Edits to a minibinder against an HTH hxlR-type domain-containing protein

Target, an HTH hxlR-type domain-containing protein: MQAVEPPLAPEHGTPPPEPCRLVLDILNRIGDKWTVMVIGTLSNGPMRFNAIMRAISGISHRMLTLTLRGLEQDGLVKRTAYATIPPKVEYELTELGLSLIEPLRALGEWAVRNQPAIAAARARFGAGTAAPSE

Starting binder: SKAEKLLKKFKKFREEFWREFIKEGRELAKIPGFSLEELFQDMLSDFMYQLLEELGIKPEELKGLIEDIYFIFEVEAPEIIAFLKAEAAAEQ

This is the structural model for those sequences.
Amino acid sequence: MQAVEPPLAPEHGTPPPEPCRLVLDILNRIGDKWTVMVIGTLSNGPMRFNAIMRAISGISHRMLTLTLRGLEQDGLVKRTAYATIPPKVEYELTELGLSLIEPLRALGEWAVRNQPAIAAARARFGAGTAAPSE
Amino acid sequence: SKAEKLLKKFKKFREEFWREFIKEGRELAKIPGFSLEELFQDMLSDFMYQLLEELGIKPEELKGLIEDIYFIFEVEAPEIIAFLKAEAAAEQ
Repeated sequence: MQAVEPPLAPEHGTPPPEPCRLVLDILNRIGDKWTVMVIGTLSNGPMRFNAIMRAISGISHRMLTLTLRGLEQDGLVKRTAYATIPPKVEYELTELGLSLIEPLRALGEWAVRNQPAIAAARARFGAGTAAPSE
Repeated sequence: SKAEKLLKKFKKFREEFWREFIKEGRELAKIPGFSLEELFQDMLSDFMYQLLEELGIKPEELKGLIEDIYFIFEVEAPEIIAFLKAEAAAEQ
């Protein structure tokens, strides 16, 4: 009987604890710039699909569709189809989606503030790892 | 009249809508789990409200005609969606 660690230590390929997995899932979702831009665009209320697309320069119809679907699956956005003719379809942040605005704003501000330092570090790293020739 | 303006634009609007829907639908039909039916509703909603706004027509003003136009799209959609699904399946 091994008395040291029951079961074997988590570092041997054991899945991360549930809170770590939840954080990793969200970070994977918001690591996409289109996701962040859609959340920011919806911060002021419900919008129709084409209004969102016009507000986000360079997003394709396909990319916006994929992004909204993912946000809907995560409970961050809700799609409402009103019972009118023609149906009015709008997207808006849920209460959970709204709660992400401040963390994302803080991250964006950090990135802008530190961009020169990050760029300098990347240049130094590339110089240290450059191929010997050329 | 507003009704004449709407009917006059309807043929071109219908052609433009289906062209854009098929274009977007081809790409999305290849992706597992995407609903072309939802895409249809989203796009039709946006196209129709844009057209009404462009013409200065409130939805309640010409409700019967607007419903007839909407019904035409609803009747046409199943065949077009089925075609897109079949096309995507044949490519995979």

The structures were computed rather than measured, so every effect on binding drawn from them is a prediction.

Trial 1. I31Y was predicted to be neutral. In the binder loop after helix 1, Ile31 had rested against target Leu66. Tyrosine kept that contact and also reached target Arg62, lying against it and forming a hydrogen bond. Elsewhere, binder Asp42 met target Val89, while binder Glu53 lost its salt bridge to target Arg48. The gains and the loss may have cancelled, and the starting design remained the incumbent.

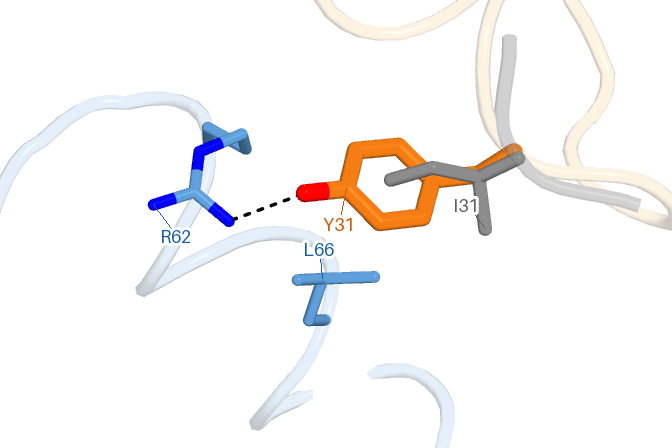
I31Y beside target Arg62 and Leu66, with the old side chain in gray, the new one in orange and target residues in blue. Throughout, dashed lines are the polar contacts of just the one model drawn; some don't hold up in repeat predictions, and the text doesn't count them.

Trial 2. D42W ranked worse than the incumbent. Asp42, on binder helix 2, had made a salt bridge to target Arg79 and a hydrogen bond to target Tyr91. With tryptophan there, the binder could not be placed reliably. A bulky, neutral indole cannot stand in for a carboxylate between those partners, which probably accounted for the result.

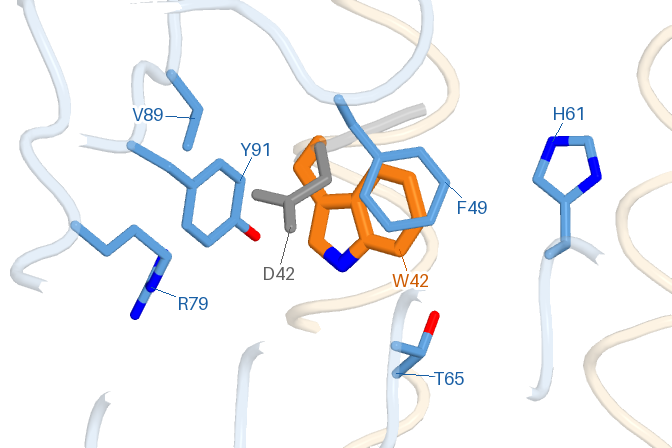
D42W among target residues including Phe49, Arg79, Val89 and Tyr91.

Trial 3. S45W, a turn further along helix 2, was predicted to be deleterious. Binder Ser45 had sat against target Val89 and hydrogen-bonded to the target backbone at Pro87 and Val89. The variant gave no trustworthy model of the complex. A serine that reaches the opposing main chain implies a close approach, and there was likely too little room for tryptophan.

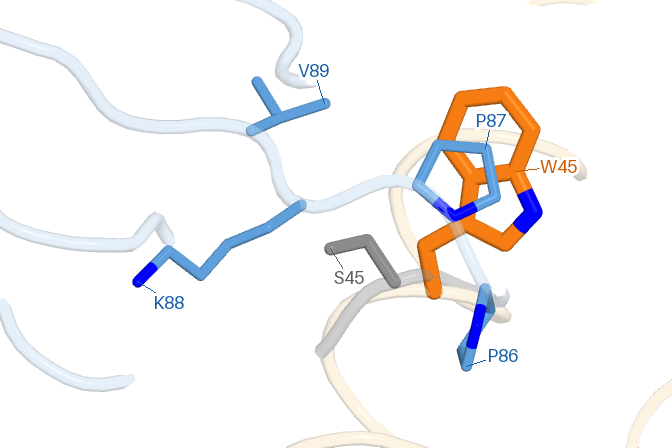
S45W next to the target stretch from Pro86 to Val89.

Trial 4. With Y49D, the design ranked worse. Tyr49, on binder helix 2, had lain against target Arg48, Pro86 and Lys88, with hydrogen bonds to target Thr84 and the Pro86 backbone. Aspartate might seem suited to the basic neighbours, but the binding mode became uncertain. It was presumably too short to replace either the ring's packing or the hydroxyl's reach.

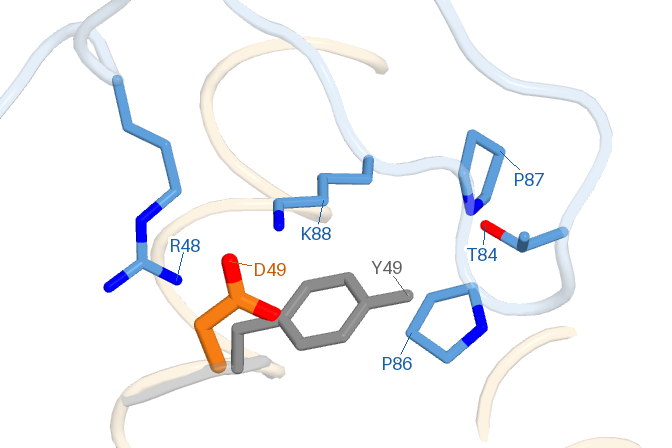
Y49D laid onto the incumbent's pose, near target Arg48, Thr84, Pro86 and Lys88.

Trial 5. Y49Q also ranked below the incumbent, and its position on the target was again poorly defined. Glutamine is longer than aspartate, uncharged and able to form hydrogen bonds. That this did not suffice suggested that the target surface around Arg48, Pro86 and Lys88 needed the broad ring of binder Tyr49.

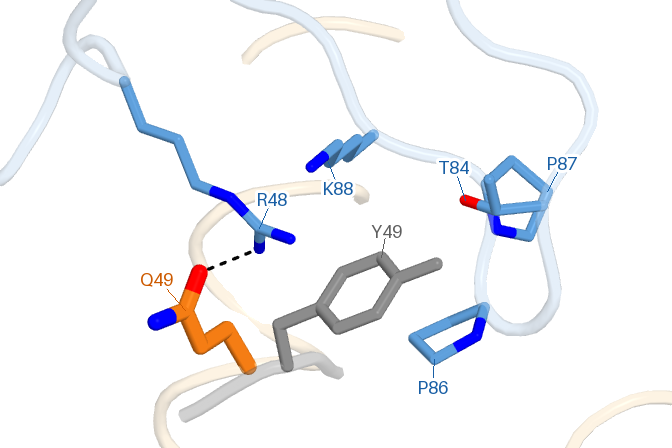
Y49Q with target Arg48, Thr84, Pro86, Pro87 and Lys88.

Trial 6. The charge reversal D46K was predicted to be deleterious. Asp46, on binder helix 2, had paired with target Arg48 and touched target Asn50. No dependable arrangement emerged for the lysine variant, but the likely problem was that a positive charge now faced the arginine, turning attraction into repulsion.

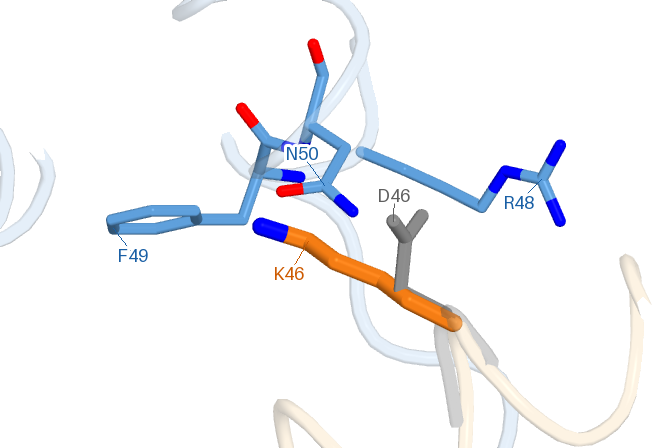
D46K superimposed on the incumbent's pose, beside target Arg48, Phe49 and Asn50.

Trial 7. Q41E+D46N ranked better and became the incumbent. On binder helix 2, Gln41 had only grazed target Arg79, Pro87 and Val89, whereas Glu41 formed a salt bridge to that arginine. Binder Asn46 stayed against target Asn50 but gave up the salt bridge to target Arg48. Binder Glu53 lost its own bridge to that residue, and binder Ser45 lost its hydrogen bond to the target Val89 backbone. The new ion pair was the plausible source of the gain, although the edits were not tested separately here.

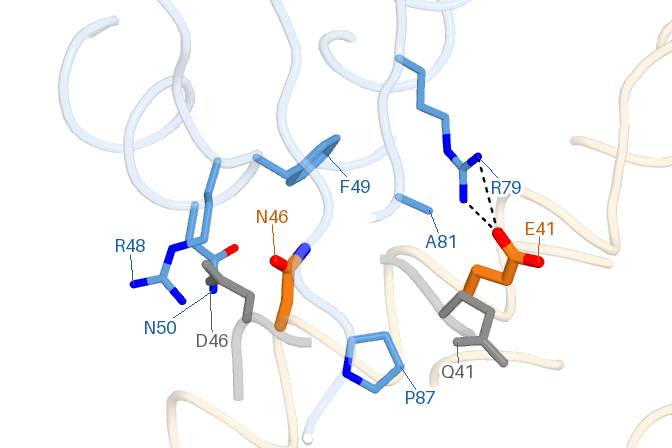
Q41E+D46N, with target residues including Arg48, Asn50 and Arg79.

Trial 8. M48R ranked far worse than the new incumbent. Met48, on binder helix 2, had covered target Pro86, a nonpolar contact well suited to a flexible thioether. The arginine variant could not be positioned with confidence. Partly burying a charge against proline, on a target face already rich in basic residues, was probably costly.

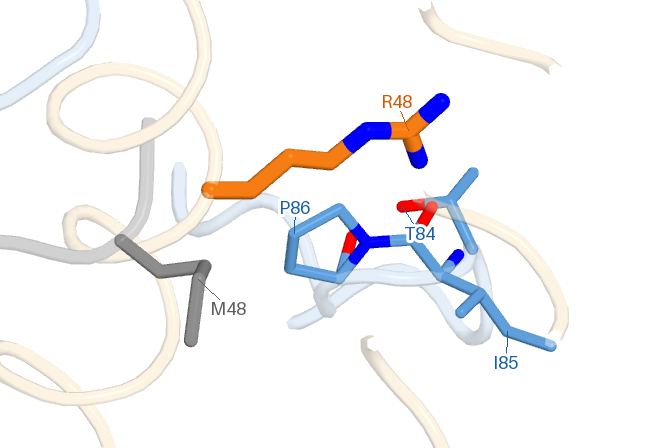
M48R laid onto the incumbent's pose, by target Thr84, Ile85 and Pro86.

Trial 9. E24L+Y49F was predicted to be deleterious. On binder helix 1, Leu24 touched target His61 and Arg62 but lacked the salt bridge that Glu24 had made to the arginine, a role that binder Glu27 took over. Binder Phe49 preserved the ring contacts with target Arg48, Pro86 and Lys88 but lost the hydrogen bond to the Pro86 backbone, and binder Tyr70 slipped off that proline. Each edit removed a polar interaction, so the cost could not be assigned to the missing hydroxyl alone.

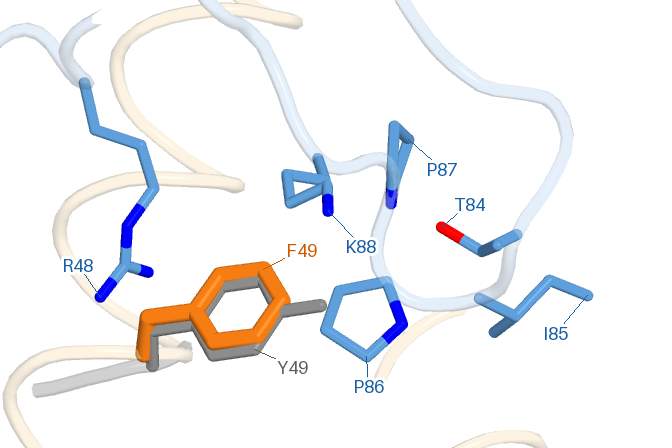
The Y49F edit, with target Arg48 and the stretch from Thr84 to Lys88.

Trial 10. Y49L ranked far worse and left no reliable picture of the complex. Leucine kept binder position 49 hydrophobic, but offered neither a flat ring for target Arg48, Pro86 and Lys88 nor a donor for the Pro86 backbone. Alongside the aspartate and glutamine results, this suggested that the site depended on tyrosine's particular shape and reach.

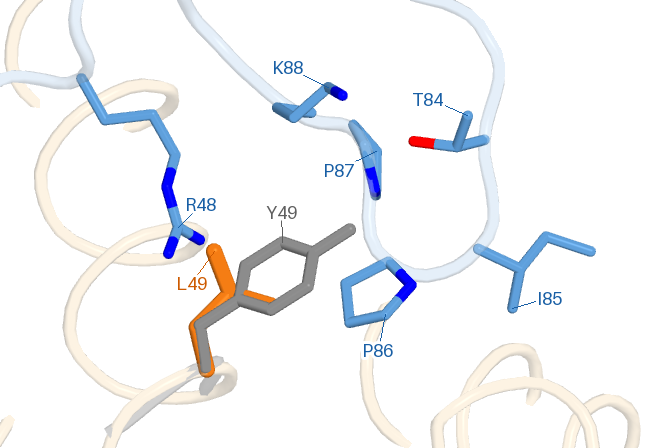
Y49L overlaid on the incumbent's pose, near target Arg48, Thr84, Pro86 and Lys88.

Trial 11. Y70V was predicted to be beneficial and was carried forward. On binder helix 3, valine touched target Pro86 and Pro87 just as tyrosine had. The differences appeared on helix 2, where the backbone of binder Glu38 hydrogen-bonded to target Arg79, and binder Ser45 settled against target Val89 and recovered its bond to that residue's backbone. The smaller side chain may have let the binder seat more closely.

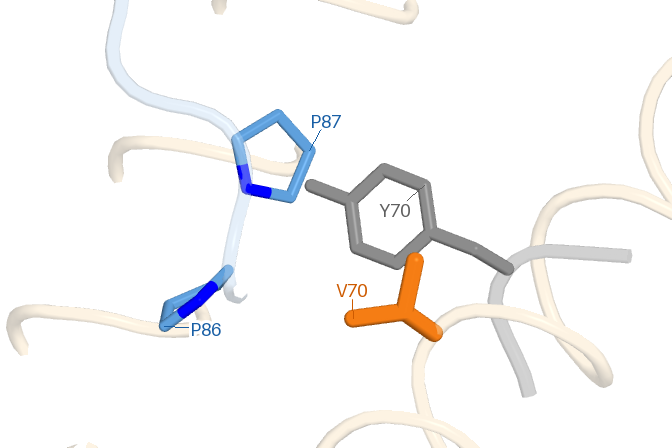
Y70V against target Pro86 and Pro87.

Trial 12. With E24Y, the design ranked worse. Tyrosine on binder helix 1 lay against target His61, as glutamate had. Elsewhere, binder Leu28, Pro59 and Lys63 lost contact with target Leu66, Pro86 and Ile85, respectively, while binder Leu44 and Ser45 picked up target Pro87 and Lys88. Removing an acid near target Arg62 may have mattered, but the contacts gave no clear explanation.

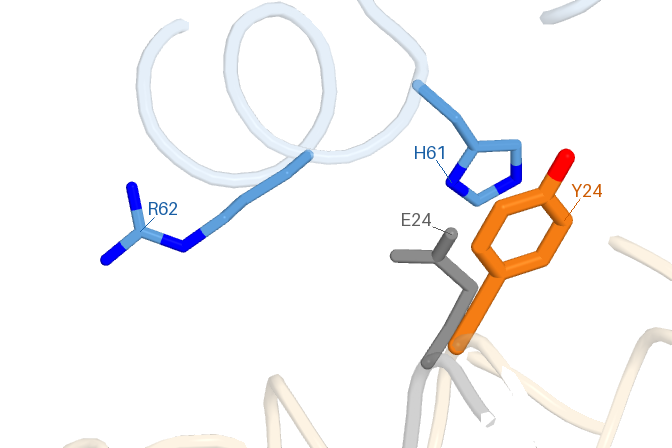
E24Y beside target His61 and Arg62.

Trial 13. Q50D ranked better and replaced the incumbent. Gln50, on binder helix 2, had scarcely reached target Asn50. Aspartate hydrogen-bonded to it and made salt bridges to target Arg48 and Arg54. Its binder neighbours gained as well: Ser45 met target Lys88, Asn46 bonded to the target Asn50 backbone, and Tyr49 bonded to target Thr84. A short acid appeared to suit this basic patch and may have steadied the adjoining part of the helix.

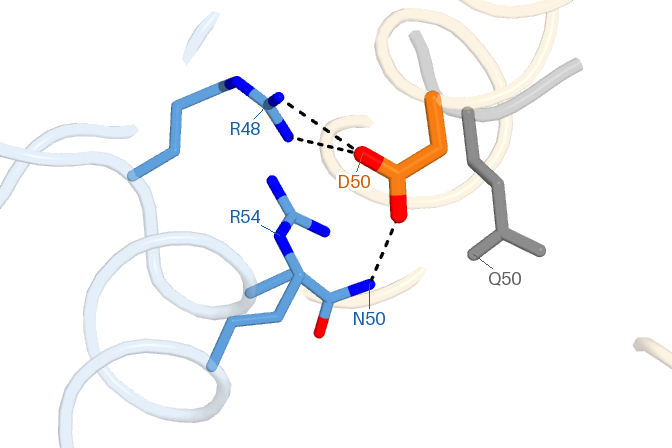
Q50D with target Arg48, Asn50 and Arg54.

Trial 14. E27M+E41S was predicted to be strongly deleterious. On binder helix 1, Met27 lay against target Arg62, which Glu27 had only brushed, and binder Leu28 lost target Leu66. Binder Ser41, short and neutral, made only glancing contact with target Arg79 and Val89, so the Glu41 salt bridge was gone. That loss was the likelier cause and agreed with trial 7, though a contribution from the methionine could not be excluded.

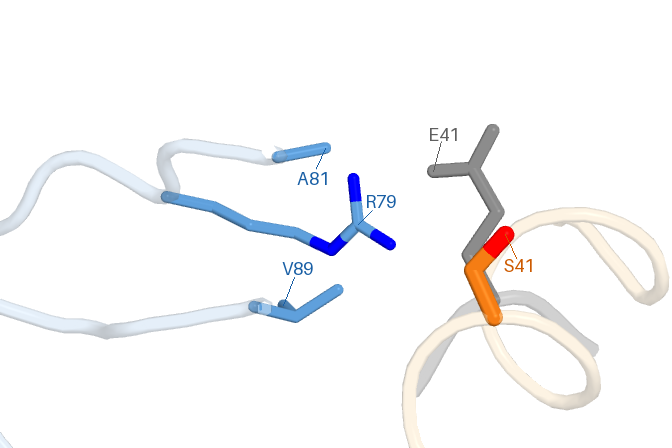
The E41S edit near target Arg79, Ala81 and Val89.

Trial 15. D42E+Y49E ranked worse. Binder Glu42 kept the charge of aspartate, yet it left target Arg79 and Tyr91 and lay against target Phe49. Binder Glu49 formed a salt bridge to target Arg48 and a hydrogen bond to target Asn50, abandoning the tyrosine's contacts with target Thr84, Pro86 and Lys88. Other contacts shifted too, with binder Glu24 moving from target His61 to Arg62. The new pairings apparently did not make up for the disturbed sites, though each edit's share was unresolved.

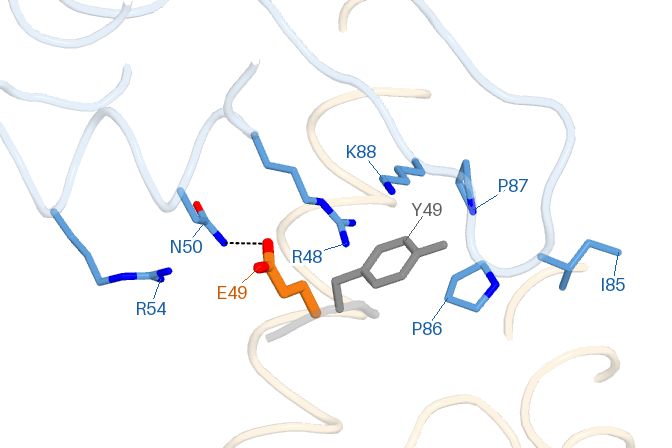
The Y49E edit among target residues including Arg48, Asn50, Pro86 and Lys88.

Trial 16. E27K+Y49E ranked far below the incumbent, with no well-defined binding mode. It removed binder Tyr49 again and put a lysine on helix 1 near target Arg62. Repulsion there may have compounded the loss of the ring, but the two effects could not be separated.

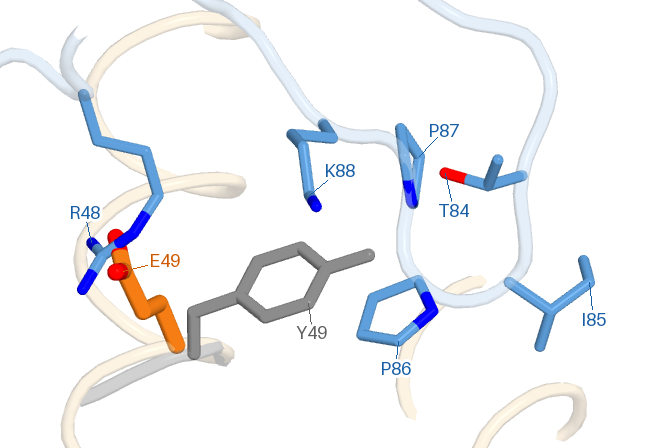
The Y49E edit laid onto the incumbent's pose, with target Arg48 and Thr84 to Lys88.

Trial 17. F34I ranked about level with the incumbent and was not kept. In the binder loop before helix 2, Phe34 had touched target Thr65 and Arg69, and isoleucine retained only the arginine. Binder Leu28 lost target Leu66, while binder Glu38 gained a salt bridge to target Arg79. An aromatic ring seemed dispensable at this position.

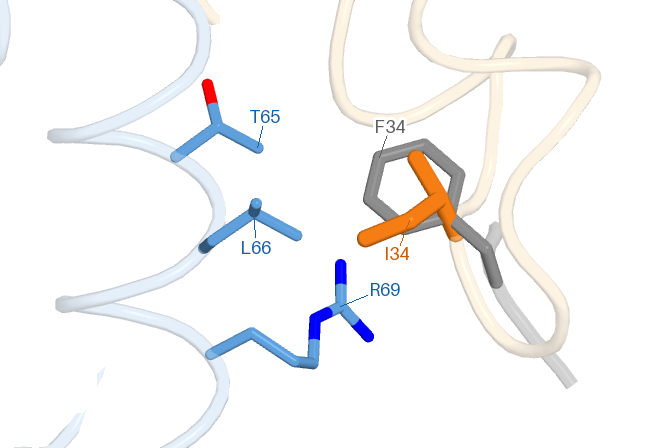
F34I beside target Thr65, Leu66 and Arg69.

Trial 18. N46D, a return to the starting residue, was predicted to be beneficial and was kept. Binder Asp46 lost the asparagine's hydrogen bond to the side chain of target Asn50, but still lay against that residue and bonded to its backbone. It also restored the salt bridge to target Arg48 and touched target Phe49, while binder Glu38 paired with target Arg79. This fitted the D46K result in favoring an acid here, and suggested that Q41E had carried trial 7 despite its partner edit.

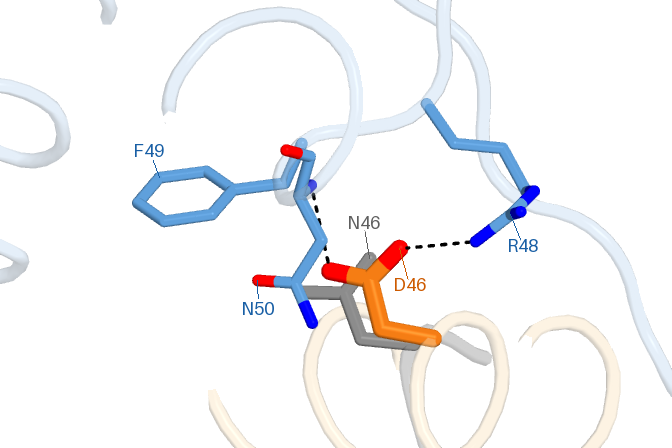
N46D with target Arg48, Phe49 and Asn50.

The design from trial 18 was the best overall. It differed from the start by Q41E+Q50D+Y70V, ranked far better, and had a confidently predicted interface.

Final binder: SKAEKLLKKFKKFREEFWREFIKEGRELAKIPGFSLEELFEDMLSDFMYDLLEELGIKPEELKGLIEDIVFIFEVEAPEIIAFLKAEAAAEQ

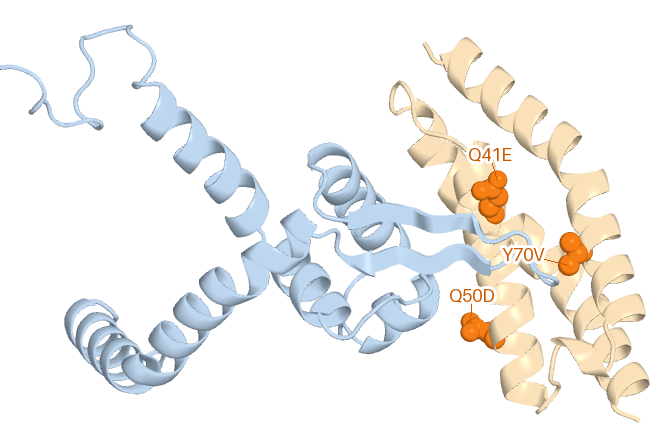
The whole final complex, with the target in pale blue, the binder in pale orange and the side chains that differ from the start as orange spheres.

The predictions favored a binder that presents an acidic helix 2 to the target's arginines. Binder Glu41 and Asp42, supported by Glu38, engaged target Arg79, while binder Asp46 and Asp50 engaged target Arg48, with Asp50 also reaching target Arg54. Length seemed to count as well as charge, since glutamate at binder position 42, tried only alongside another edit, lost the aspartate's partners.

Around the target segment from Thr84 to Val89, the models favored binder Tyr49 for its ring and probably its hydroxyl, a small hydrogen-bonding Ser45, a nonpolar Met48 and a compact Val70. Binder loop positions 31 and 34 each tolerated another largely hydrophobic residue. The binder changes to avoid, on these predictions, were positive charge at 46 or 48, tryptophan at 42 or 45, and every replacement tried for Tyr49. Variants that gave up the binder's acids at 24, 27 or 41 also ranked worse, although of these only position 24 was tested alone.